Interviewer: The target is an acylphosphatase from Nevskiaceae: MSKSYRFVVTGRVQGVFFRRATQQRALQAGLDGWVRNRTDGAVEGRVCAADAAALDAFRTWLLRGPDRAQVQALQWEDCEDHLEPGFEVRG

The starting binder is a nanobody, numbered sequentially along its chain: EVQLVESGGGLVQPGGSLRLSCAASGFTFSSNVMSWVRQAPGKGLEWVATIGPDGSTTDYVDSVKGRFTISRDNAKKSLYLQMNSLRAEDTAVYYCAAFVESYVGGLIIKMYRGQGTLVTVSS

Computed backbone of the complex, before any changes:
Amino acid sequence: MSKSYRFVVTGRVQGVFFRRATQQRALQAGLDGWVRNRTDGAVEGRVCAADAAALDAFRTWLLRGPDRAQVQALQWEDCEDHLEPGFEVRG
Amino acid sequence: EVQLVESGGGLVQPGGSLRLSCAASGFTFSSNVMSWVRQAPGKGLEWVATIGPDGSTTDYVDSVKGRFTISRDNAKKSLYLQMNSLRAEDTAVYYCAAFVESYVGGLIIKMYRGQGTLVTVSS
Repeated sequence: MSKSYRFVVTGRVQGVFFRRATQQRALQAGLDGWVRNRTDGAVEGRVCAADAAALDAFRTWLLRGPDRAQVQALQWEDCEDHLEPGFEVRG
Repeated sequence: EVQLVESGGGLVQPGGSLRLSCAASGFTFSSNVMSWVRQAPGKGLEWVATIGPDGSTTDYVDSVKGRFTISRDNAKKSLYLQMNSLRAEDTAVYYCAAFVESYVGGLIIKMYRGQGTLVTVSS
């Protein structure tokens, strides 16, 4: 049974290739969803998979981000979204 | 109150070793992801290594793989970084970072850092 989560990452997370790194990580792990920059400086998105371990690993990766990122906080919440296959960057 | 106190920094010659320690209090240490980050003079912060709550999952920035080892002792609420084969480019202030869970309006995970410990690698 697939689980979906919404996430918001705050800190120094824009302009550091966060979205592309997130897409790469998600695709390597077989996760569906999307990621985008918010106008307030945050990065947000959605992620879905049946594999709970893969979702846990992805959440832990978001706390790190790419090497130049400085994550200050992560919001991680269940959601009911149905996501298209694949993982895309939406802006 | 979350408190993180780093120690073990110092001056060391290239090729040498140091072991950094971080004493943690004010949160449930064994439930949290921990990291080391560093800041070289005149540079931004760089992530170095991350360790999962039970110590079984670790990850490292490429420049330190094979030379640095992150570890934790949950009974002592301590985080460690063993640094071997040190190079001049490892010179930085090293910070212990804790990702602490909070359940205010849902799950929020916030990062806290200590004051840092200076590592200088020089001949």

All structures and effects of sequence changes here are computed predictions, not measurements.

In the first trial, does F99→V in the binder push affinity up or down?

Designer: Far down, by prediction. In CDR3, the ring of F99 rests against the target's L63. With valine, the binder has no reliable placement, which suggests that a short branched side chain cannot stand in for the ring.

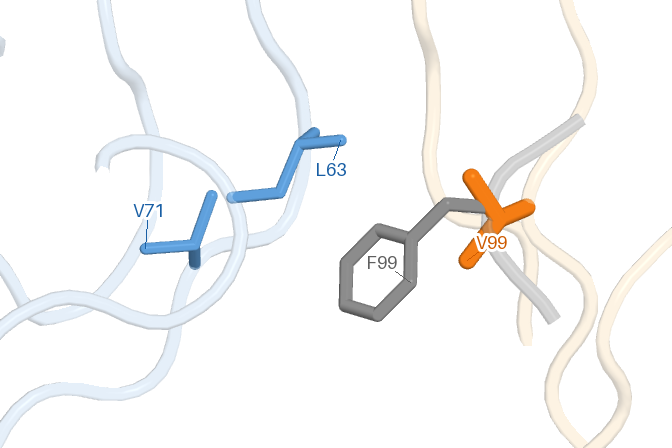
F99→V near target L63 and V71, with the old side chain gray, the new one orange and target residues blue. The close-ups each come from a single predicted structure, whose polar contacts are dashed; the text goes by what most predictions agree on, which may be fewer bonds.

Interviewer: Does G106→I strengthen binding?

Designer: Yes, predicted binding strengthens. This CDR3 glycine only grazes the target's E77, whereas isoleucine lies against both Q75 and E77. Those polar residues have nonpolar stems, which probably give it a surface to cover. The change joins the parent sequence, the best design so far, against which each new trial is compared.

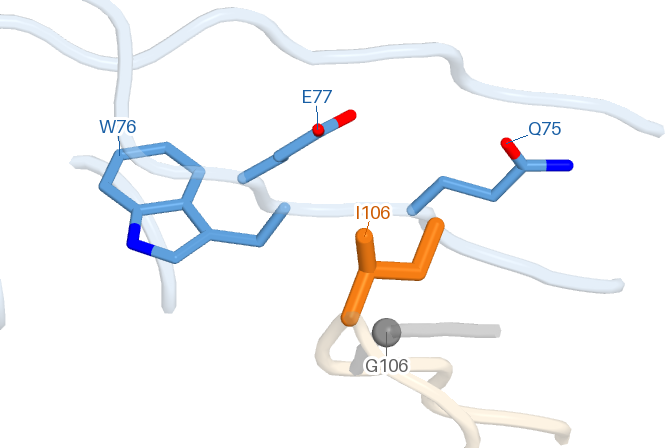
G106→I beside target Q75, W76 and E77.

Interviewer: Is the effect of I109→M on affinity positive, negative or null?

Designer: Negative, as modelled. I109 in CDR3 touches target L63 and L74 and forms a backbone hydrogen bond with L74. Methionine keeps all that and reaches target R59, while binder D59 gains a salt bridge to target R25. Despite the added contacts, the flexible chain may fit less well than isoleucine, which stays.

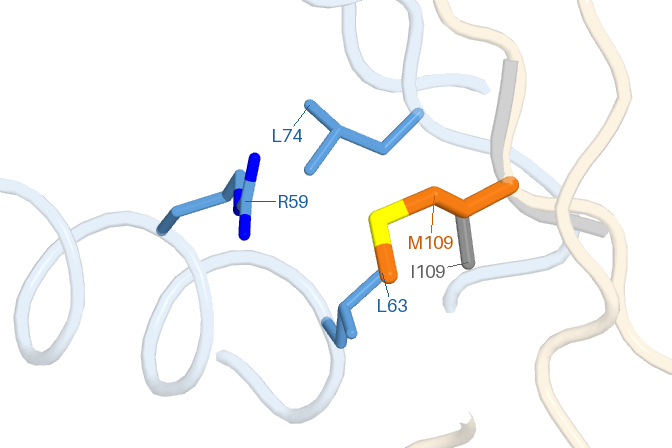
I109→M with target R59, L63 and L74.

Interviewer: If the parent sequence acquires D59→E, which way would binding move?

Designer: Probably nowhere; the prediction stays about flat. The binder's D59, in CDR2, forms a salt bridge with target R64. The longer glutamate pairs with target R25 as well, but the cost of taking charges out of water may offset that attraction. Aspartate stays.

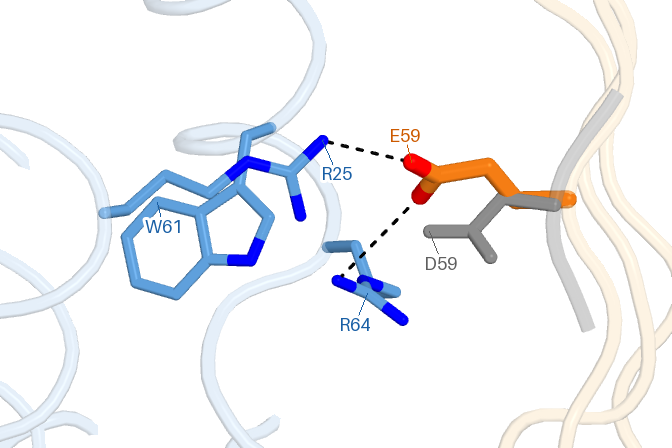
D59→E with target R25, W61 and R64.

Interviewer: What is the impact of F99→L on binding strength?

Designer: Predicted strength drops sharply. Where phenylalanine meets target L63, leucine leaves no dependable model of the complex. Leucine is hydrophobic and larger than valine, so being nonpolar seems insufficient here.

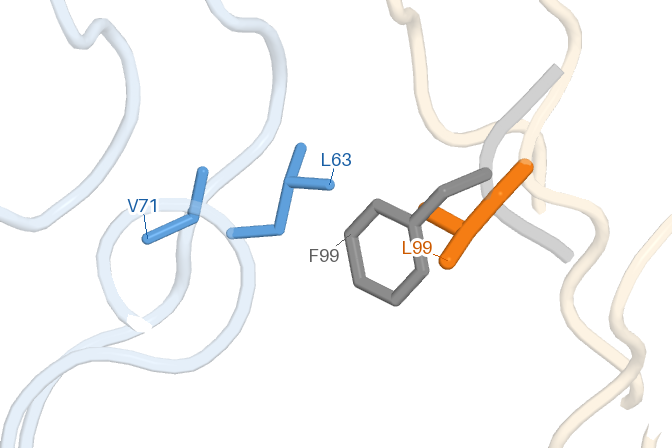
F99→L near target L63 and V71.

Interviewer: Would you say L107→Y pushes affinity up or down?

Designer: Down, by a large computed margin. L107 in CDR3 nestles against target R59 and W76, and its backbone hydrogen-bonds to that of W76. With tyrosine, no convincing bound arrangement emerges. The longer, rigid side chain may not fit where leucine does.

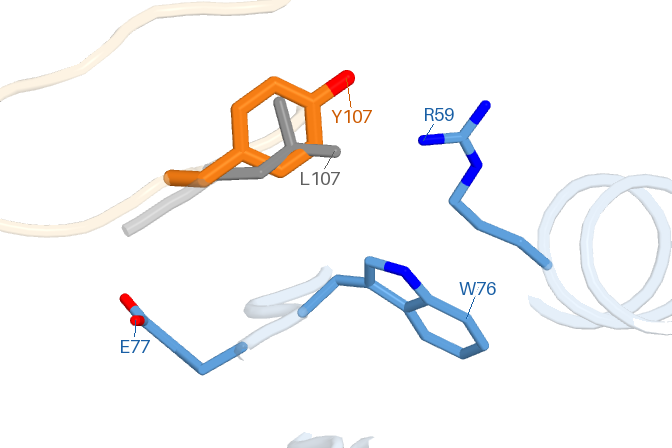
L107→Y with target R59, W76 and E77.

Interviewer: Does G52→V make the binder hold more tightly?

Designer: Yes, tighter binding is predicted. Glycine at this CDR2 position has no consistent contact with the target, and valine just brushes its T60. So light a touch hardly explains the gain, though replacing a flexible glycine might steady the loop. V52 is carried forward alongside I106.

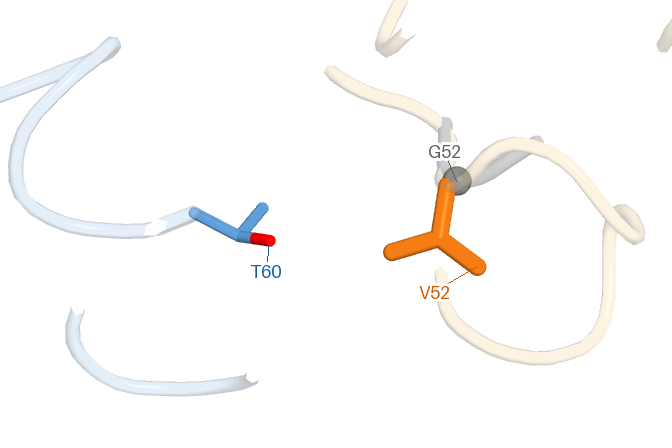
G52→V beside target T60.

Interviewer: Is F99→M positive, negative or null for affinity?

Designer: Strongly negative in the prediction. The ring that leans on target L63 is gone, and the binder's position becomes uncertain. Methionine offers length and nonpolar character, but apparently cannot replace a broad, flat face.

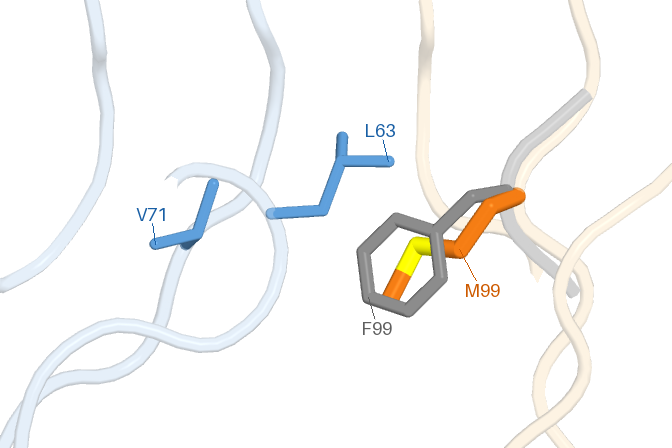
F99→M near target L63 and V71.

Interviewer: Suppose the parent sequence takes on I109→L. Where would binding go?

Designer: Downward, the prediction says. Leucine retains the contacts with target L63 and L74 and the backbone bond to L74, and binder F99 now also meets target V71. The contacts don't explain the loss. Isoleucine's branching close to the backbone may suit an extended segment paired with a target strand, a feature both leucine and methionine lack.

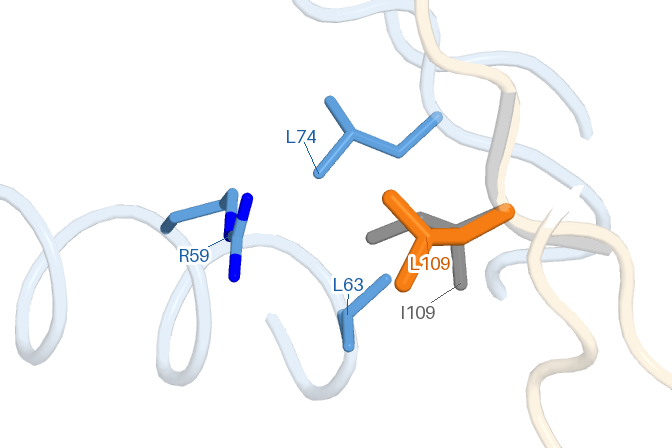
I109→L with target R59, L63 and L74.

Interviewer: Identify the impact of L107→W on binding strength.

Designer: Modelled strength decreases greatly. Leucine's contacts with target R59 and W76 disappear, backbone bond included, and tryptophan only skims Q75 and E77. Binder D59 gains a salt bridge to target R25, which does not compensate. The bulky ring probably forces the loop out of place.

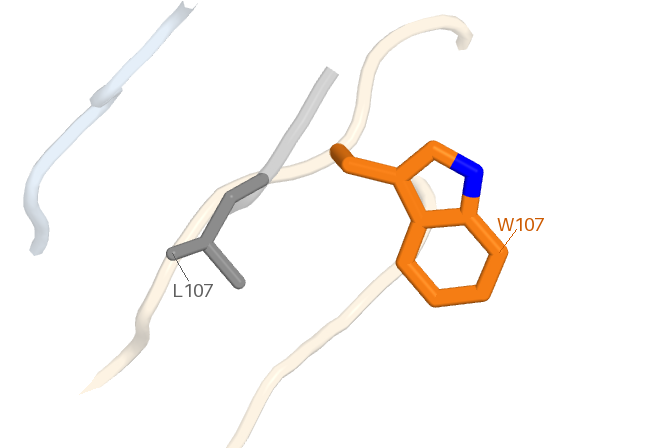
L107→W, with the previous binder superimposed on the new pose.

Interviewer: In your view, does V52→I move affinity up or down?

Designer: Neither direction, it seems from the prediction. Isoleucine brushes target T60 just as valine does, while binder L45 loses a backbone hydrogen bond to target Q70. The extra carbon brings no evident benefit, so the parent sequence keeps valine.

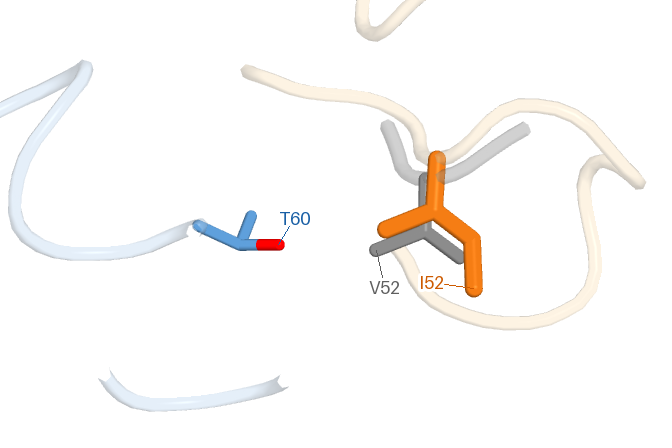
V52→I beside target T60.

Interviewer: Does L107→N strengthen binding?

Designer: No, binding is expected to be much weaker. Asparagine makes a hydrogen bond involving backbone with target E77, but gives up the packing against R59 and W76 and the backbone pairing with W76. It is close to leucine in size, so nonpolar character probably matters as well as fit.

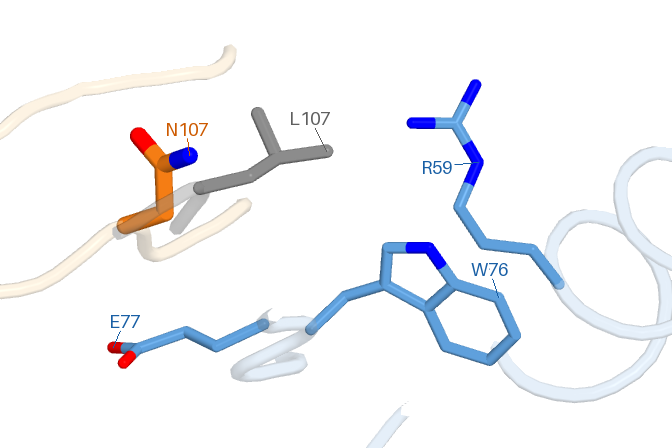
L107→N with target R59, W76 and E77.

Interviewer: With V52 now in the parent sequence, is the effect of L107→Y positive, negative or null?

Designer: Negative again, with a large predicted loss. Tyrosine makes only glancing contact with target R59, L74, Q75 and W76, without leucine's backbone bond to W76. The binder's neighbouring I108 settles against target A73 and Q75, which suggests a shifted loop that fails to recover the original fit.

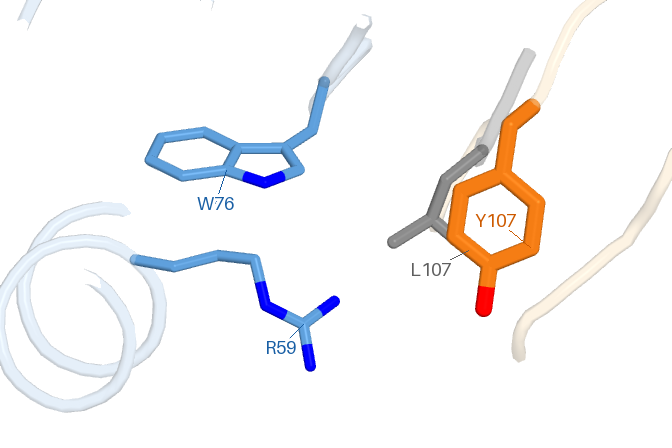
L107→Y with target R59 and W76.

Interviewer: If T50→I enters the parent sequence, which direction would binding take?

Designer: Upward, as computed. Threonine at this CDR2 position makes no lasting target contact, while isoleucine presses against L63 and R64 on a target helix, plausibly extending the nonpolar patch around L63. In the binder's framework, W47 gains hydrogen bonds to the backbone of target R64 and P66, and L45 trades a backbone hydrogen bond to target Q70 for one to R12. I50 is kept.

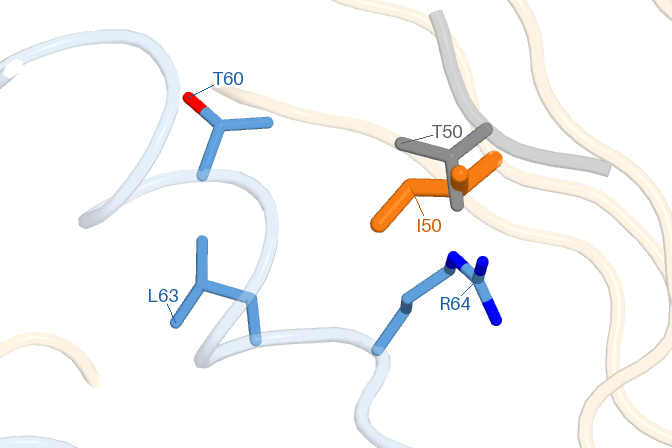
T50→I with target T60, L63 and R64.

Interviewer: What does L107→R do to binding strength?

Designer: Predicted strength decreases. In place of leucine's snug contact with target R59 and W76, arginine brings a positive charge close to R59, where repulsion is likely. Binder I108 gains contact with target A73 and Q75, but binder W47 loses its bond to the target's R64 backbone, and binder I106 comes away from target E77.

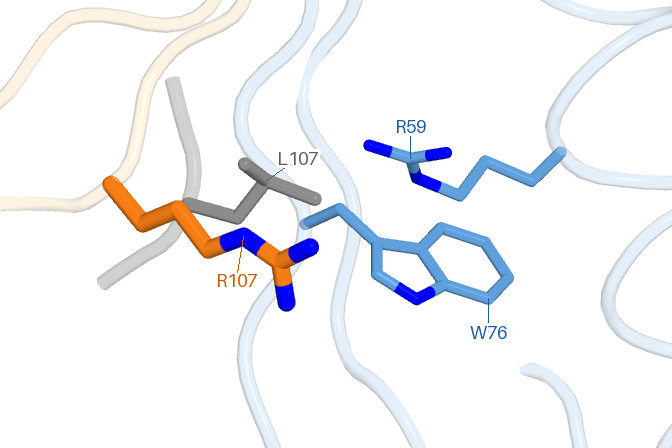
L107→R with target R59 and W76.

Interviewer: Do you expect F99→K to push affinity up or down?

Designer: Down, and steeply, in the prediction. Lysine replaces the ring next to target L63 with a flexible, charged chain, and no trustworthy complex results. A charge is poorly suited to a nonpolar contact, but since the uncharged replacements also fare badly, losing the ring is the likelier common cause.

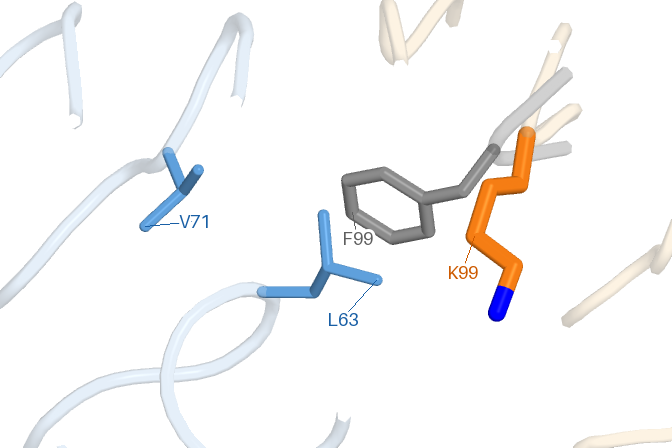
F99→K near target L63 and V71.

Interviewer: Which design comes out best overall?

Designer: The one carrying T50→I, G52→V and G106→I, which is predicted to bind far better than the start: EVQLVESGGGLVQPGGSLRLSCAASGFTFSSNVMSWVRQAPGKGLEWVAIIVPDGSTTDYVDSVKGRFTISRDNAKKSLYLQMNSLRAEDTAVYYCAAFVESYVGILIIKMYRGQGTLVTVSS

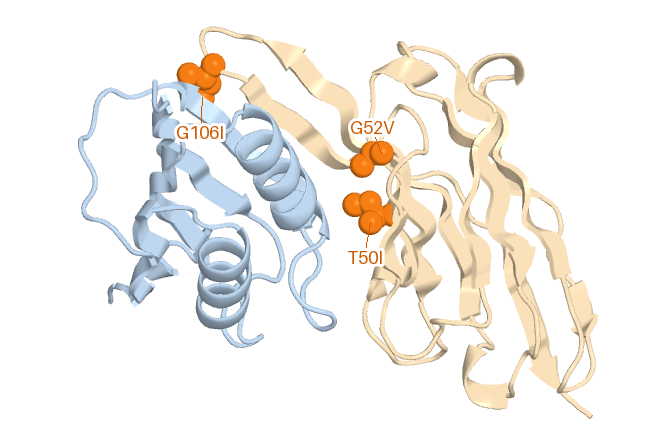
The whole final complex, with the target pale blue, the binder pale orange and side chains that differ from the start as orange spheres.

Interviewer: What does this target want from a binder?

Designer: The predictions favor nonpolar cover for the target's helical L63, supplied by binder V33, I50, F99 and I109. They also favor a CDR3 running along a target strand, with binder L107, I109 and M111 bonded backbone to backbone with target W76, L74 and Q72, respectively.

Shape appears to matter at these sites. In the binder, phenylalanine at 99, leucine at 107 and isoleucine at 109 outperform every replacement tried. The gains come from branched nonpolar side chains where there is little contact to begin with: isoleucine at 50 and 106, and valine at 52, where isoleucine does about as well. Either acidic residue serves at binder position 59, opposite target R64.

The predictions argue against removing the ring at 99, putting aromatic, polar or positively charged side chains at 107, and assuming that a similar residue or an added contact will improve the fit.